Fitting a helical minibinder to a Nitrospiria STAS domain-containing protein

Target, a STAS domain-containing protein from Nitrospiria: MYCEQRVRNGTTILECFGRFDETDTNQFVQTLEQLQGQGIRDIILNLSPVYYLDPKVVNLLIFAQQFIQANAGTISLVSPLSSVRNELIRGNIHNTIPTFESLYDAMHRPHSAYAECSS

Starting binder, 63 residues: DFSSSQEILEYFIKRFRKKAAELRENLDPGEFREGLRALFREEFRRFDEAWEEFKKEQAKKAQ

Computed backbone of the complex, before any changes:
């Protein structure tokens, strides 16, 4: 897996490419730790260029959300339309982490009314 | 003992939240940020170990 970081309108975007599997988990954790150390709290994880996602990674994303929220931050996902989307749904990501179908939607998100009601 | 992967995840999420709240109550903001990084790394490691042990047990049962 290959990830790029960029900042757009004050939001940090992690754009990940290829396969996201268990061999990538340590590097992903290190990336989150580095961002936290830099004072970055709000993250969009763009998974749209990812074509394989391991079930262990799905669980890691939920656990990573807890780390980010504990630091008063937010994480949102951009989901691909492929079988990777099915892995996110199977892991209940759509009910746990705000998930969008495009980067544009994630960057221009309204406050999620559904999340406010479902606590 | 765990009977499903979801139980493993729920256990470590509750454990992380409790420990993070304790850090926030007892540490200054700078110390909290460093402590939270260490906690995240340790709790993910423990989660990963529990998850791998669960997978091994399920693989044995599938024989």

The site lay on target helices, where Val29, Leu60, Phe63 and Phe67 formed a hydrophobic patch bordered by polar residues, including Glu22, Glu33, Lys56 and Gln66. Two binder helices covered it. Each candidate was made from the best design so far, the template, and compared with it. All structures and changes in binding were computed, and none was measured in the laboratory.

The first candidate, R37W/E52W, altered the second helix. Arg37 had touched target Glu33, Gln36 and Phe67, while Glu52 had paired with target Lys56, close to Glu22. The binder's predicted hold loosened greatly. Trp37 lay against target Val29 and Glu33, and Trp52 against Lys56, but the hydrogen bonds to Gln36 and the salt bridge to position 52 were gone. Neither mutation could be blamed separately.

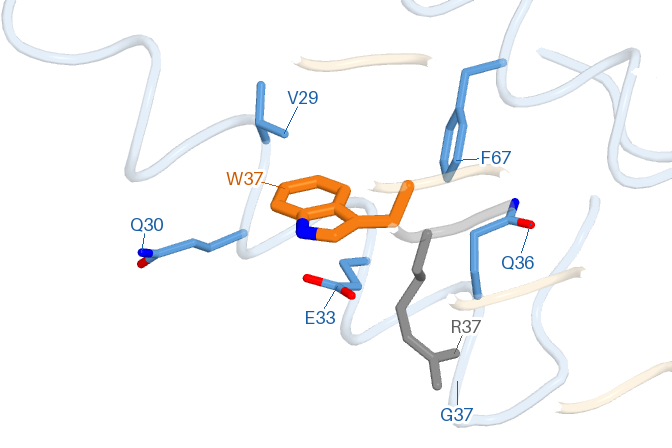
R37W, with the old side chain in gray, the new one in orange and target residues, including Val29, Glu33 and Gln36, in blue. The close-ups each come from a single predicted structure, whose polar contacts are dashed; only those that persist from model to model count as bonds in the text.

D48R reversed the charge of an aspartate that formed a salt bridge with target Lys56. With it in place, the binder was predicted to bind worse. Arg48 hydrogen-bonded to target Thr25 and Asn26, and binder Lys55 came close to target Lys56. In this pose, an attractive charge pair had apparently been traded for neutral partners and some repulsion.

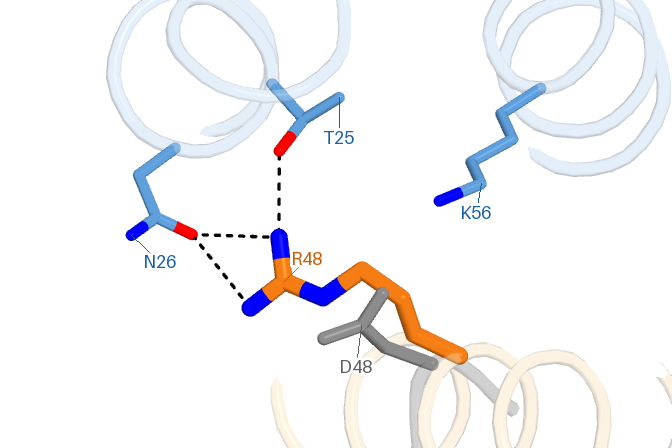
D48R with target Thr25, Asn26 and Lys56.

L9H replaced a leucine on the first helix that rested against target Asn59 and Ile62. The mutation left modelled complex formation about the same, and the template was retained. His9 still touched Ile62 and hydrogen-bonded to Asn59, suggesting that this partly polar spot accepted either chemistry.

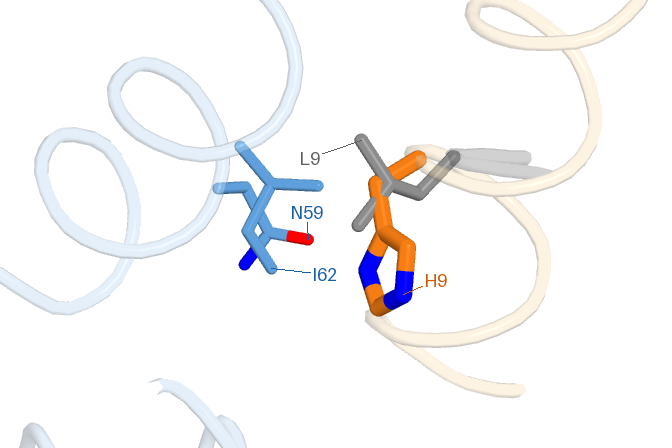
L9H with target Asn59 and Ile62.

F12Y/F16I changed two rings that met target Phe63, with Phe16 also reaching Gln66 and Phe67. When the pair entered the template, predicted binding declined. Tyr12 kept its contact, but Ile16 reached only Phe63. The shorter, branched side chain may have covered too little of the patch, although its effect was not isolated.

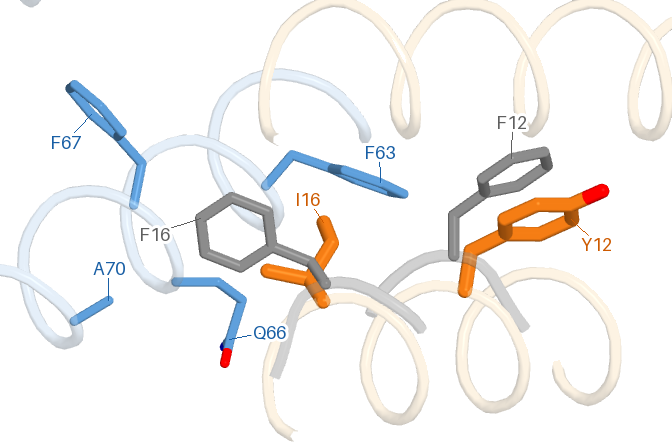
F12Y/F16I with target Phe63, Gln66, Phe67 and Ala70.

F16N put a small amide in place of the ring lying on target Phe63, Gln66 and Phe67. The computed hold on the target weakened. Asn16 touched Phe67 and hydrogen-bonded to Gln66, but lost Phe63, and binder Arg17 lost its own bond to Gln66. The new polar contact probably could not repay those losses.

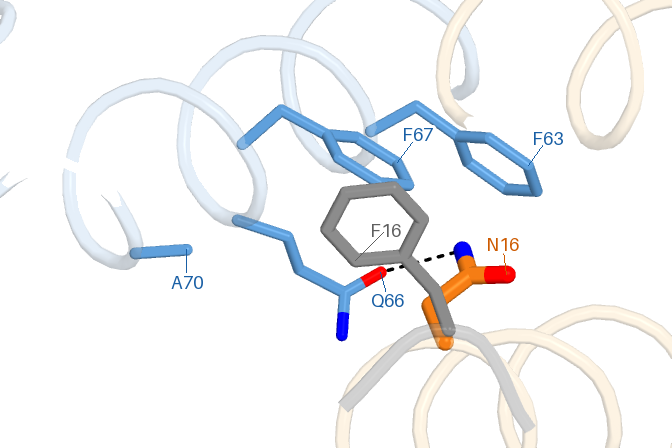
F16N with target Phe63, Gln66, Phe67 and Ala70.

I13G/F47T shortened Ile13, which lay on target Phe63 and Gln66, and Phe47, which lay on target Asn59. This candidate was expected to bind far worse. Gly13 only grazed its former partners, while Thr47 met target Phe63. Lost packing and glycine's tendency to destabilize helices were both plausible causes.

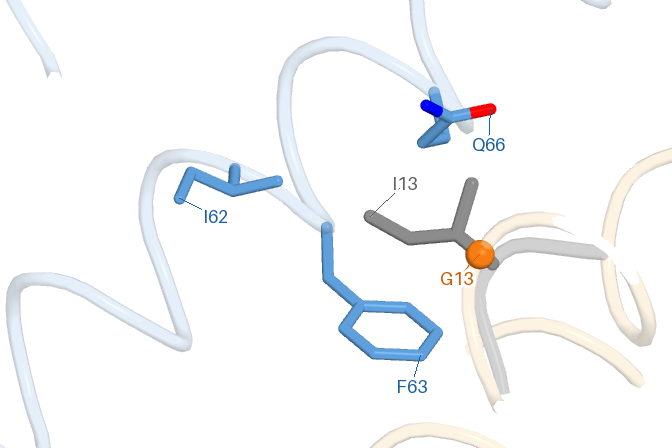
I13G with target Ile62, Phe63 and Gln66.

R37Y/F44Y substituted tyrosines for Arg37, beside target Glu33, Gln36 and Phe67, and for Phe44, on target Leu60 and Phe63. The pair was predicted to favor complex formation, and this candidate became the template. Tyr37 covered target Val29, Glu33 and Phe67. Tyr44 kept the old ring's contacts and added a hydrogen bond to the backbone of target Lys56. Together these gains seemed to outweigh lost contacts with target Gln36 and the broken salt bridge from binder Arg41 to target Glu33.

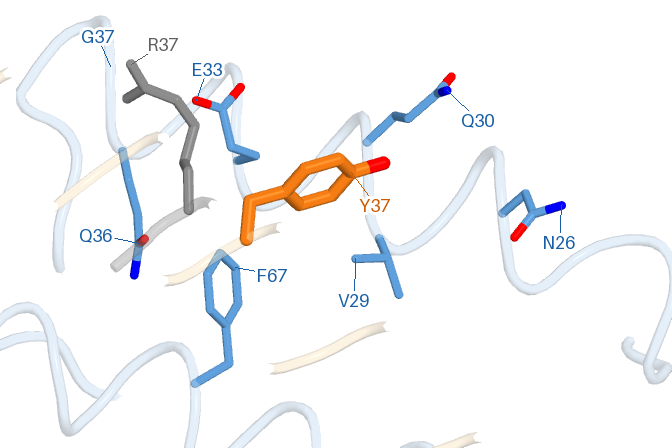
R37Y with target residues including Val29, Glu33, Gln36 and Phe67.

R33N/Y44G changed binder Arg33, which now leaned on target Gly37, and removed the tyrosine touching target Lys56, Leu60 and Phe63. Once both were introduced, predicted binding fell sharply. Asn33 hydrogen-bonded to target Asn71, but Gly44 scarcely reached Phe63. The missing ring was the likelier cause, since glycine has no side chain to fill its space.

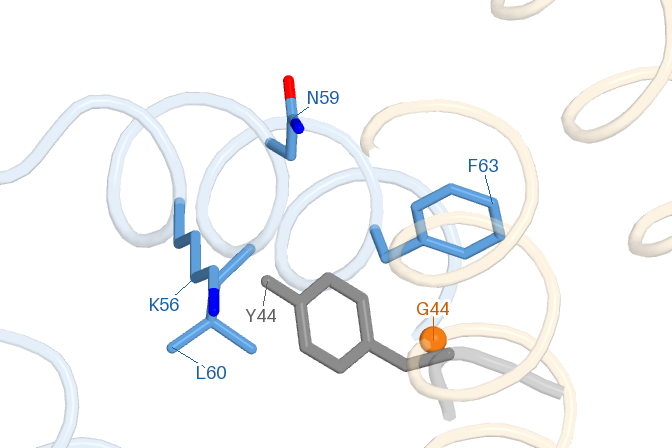
Y44G with target Lys56, Asn59, Leu60 and Phe63.

F16W enlarged the ring that, in this template, sat against target Gln66 and Phe67. The modelled grip became much looser. Yet Trp16 kept both partners, reached target Ala70 and hydrogen-bonded to the backbone of Gln66. The contacts did not explain the loss, a reminder that touching more of a target need not mean fitting it better.

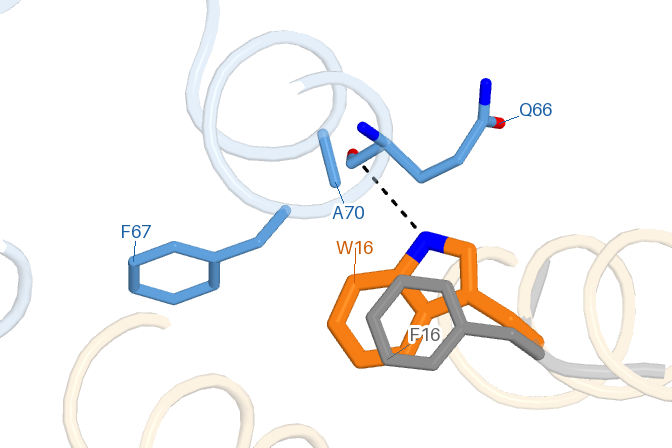
F16W with target Gln66, Phe67 and Ala70.

F16M/F40E replaced Phe16, on target Gln66 and Phe67, and Phe40, which sat among target Val29, Leu60, Phe63, Ala64 and Phe67. With these in place, the binder was predicted to bind far worse. It could not be positioned reliably, so its new contacts were unknown. Burying a glutamate's charge in the hydrophobic patch would probably be costly, though the methionine may also have contributed.

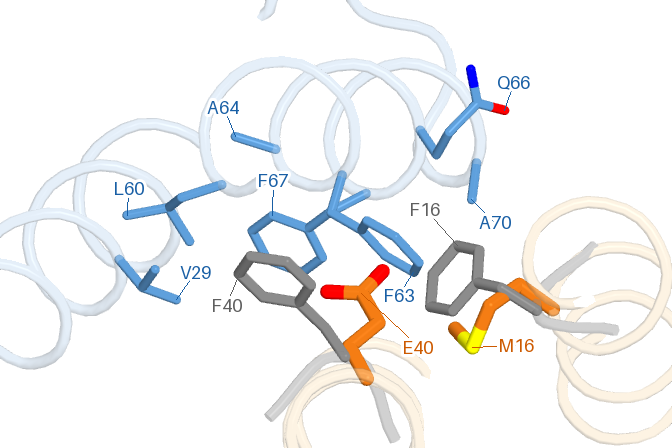
F16M/F40E laid onto the earlier design's pose, with target residues including Val29, Phe63 and Phe67.

Y37W exchanged the tyrosine on target Val29, Glu33 and Phe67 for a larger aromatic. It left computed complex formation essentially unaffected, so Tyr37 stayed. Trp37 kept those partners and added target Leu32. This tolerance suggested that the loss with R37W/E52W came from E52W or from the different surrounding sequence.

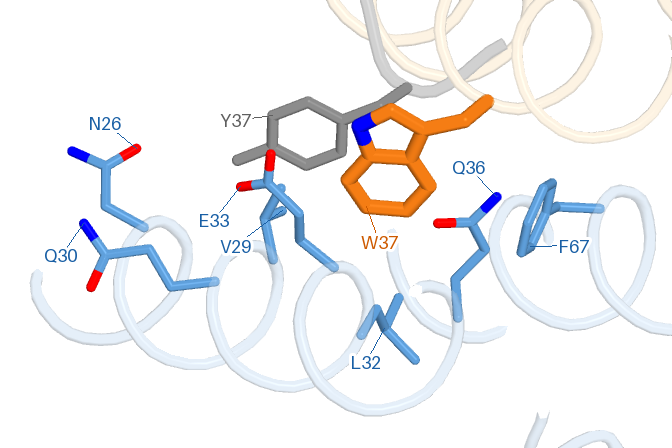
Y37W with target residues including Val29, Leu32, Glu33 and Phe67.

R33A trimmed the binder arginine resting on target Gly37. When it was introduced, predicted binding held about steady, and the template was kept. Ala33 only brushed target Gln36, so the long side chain appeared dispensable. That pointed further toward Y44G as the costly half of R33N/Y44G.

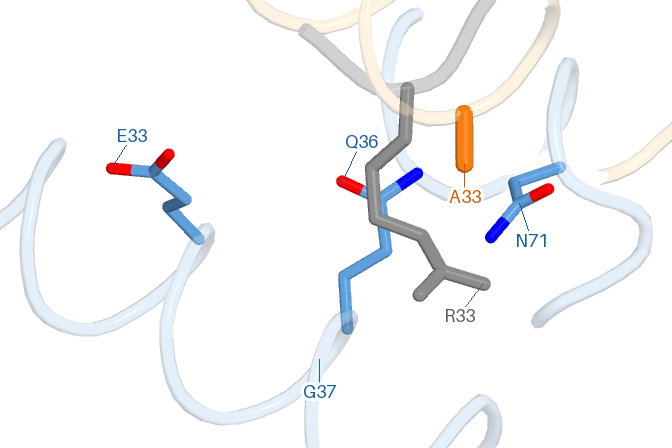
R33A with target Glu33, Gln36, Gly37 and Asn71.

R24M/Y44K replaced Arg24, hydrogen-bonded to the backbone of target Ala70, and Tyr44, on target Lys56, Leu60 and Phe63. The predicted hold slackened greatly. Met24 made no lasting contact. Lys44 bonded to target Thr25 and Asn26 and touched Val29 and Leu60, but left Phe63. Losing the backbone bond, the aromatic packing or both could have been responsible.

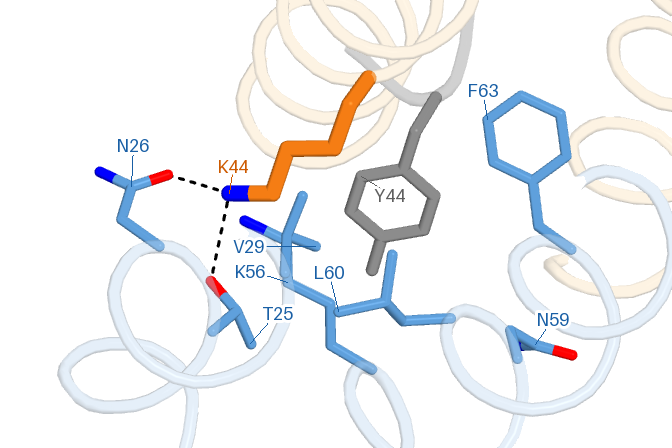
Y44K with target residues including Thr25, Asn26, Leu60 and Phe63.

R17G removed an arginine that lay along target Gln66 and hydrogen-bonded to it. The resulting binder was expected to bind much worse. Gly17 had no persistent contact with the target. This single mutation showed that the position mattered, although the cause could have been the lost interaction, a less stable helix or both.

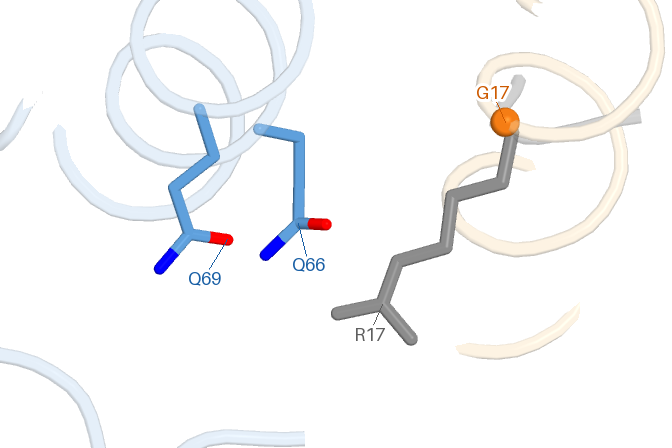
R17G with target Gln66 and Gln69.

F40L put a smaller hydrophobic residue in place of the ring among target Val29, Leu60, Phe63, Ala64 and Phe67. In the prediction it favored complex formation, and it was carried into the template. Leu40 touched only Val29, Phe63 and Phe67. The contacts alone did not explain the gain, but leucine may have let the helix settle more comfortably while keeping the center nonpolar.

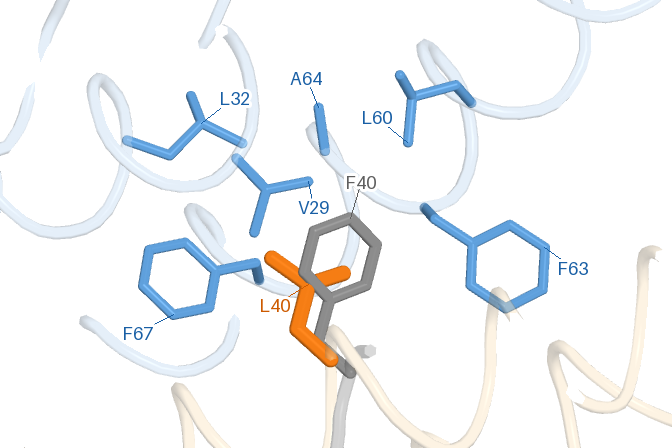
F40L with target residues including Val29, Leu60, Phe63 and Phe67.

D48R was then tried in this template, where Asp48 had no stable target partner. On its introduction, predicted binding improved, and the mutation was kept. Arg48 formed a salt bridge with target Glu22, while binder Glu52 lost its bridge to target Lys56. The contrast with the earlier D48R probably reflected context: the aspartate now had no bridge to give up, and the arginine found an opposite charge.

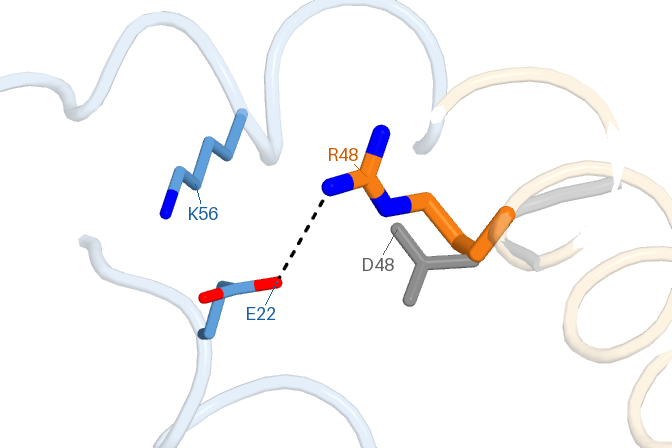
D48R with target Glu22 and Lys56.

The best design overall carried R37Y/F40L/F44Y/D48R. It was predicted to bind far better than the starting binder, and its interface was modelled with confidence.

Final binder: DFSSSQEILEYFIKRFRKKAAELRENLDPGEFREGLYALLREEYRRFREAWEEFKKEQAKKAQ

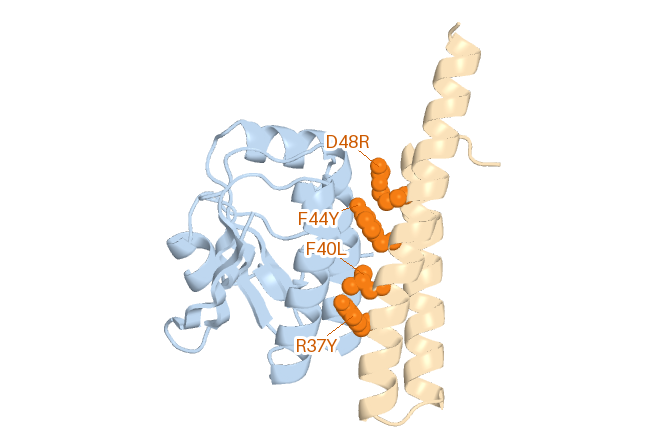
The whole final complex, with the target in pale blue, the binder in pale orange and the mutated side chains as orange spheres.

The predictions favored a well-fitted hydrophobic cover over target Val29, Leu60, Phe63 and Phe67. Binder Phe12, Ile13 and Phe16 supplied it from the first helix, and Leu36, Tyr37, Leu40, Tyr44 and Phe47 from the second. Size appeared to matter, with phenylalanine preferred to tryptophan or asparagine at 16, and leucine to phenylalanine at 40. Tyrosines at 37 and 44 were favored as a pair, and 37 also accepted tryptophan.

Around that center, the predictions favored binder arginines at 17, against target Gln66, and at 48, provided it could reach target Glu22. Arg24, bonded to the backbone of target Ala70, may also have helped, while binder positions 9 and 33 tolerated histidine and alanine, respectively. The designs to avoid were those with glycine at contact positions in the helices or a charge at 40 or 44, although most of that evidence came from paired mutations.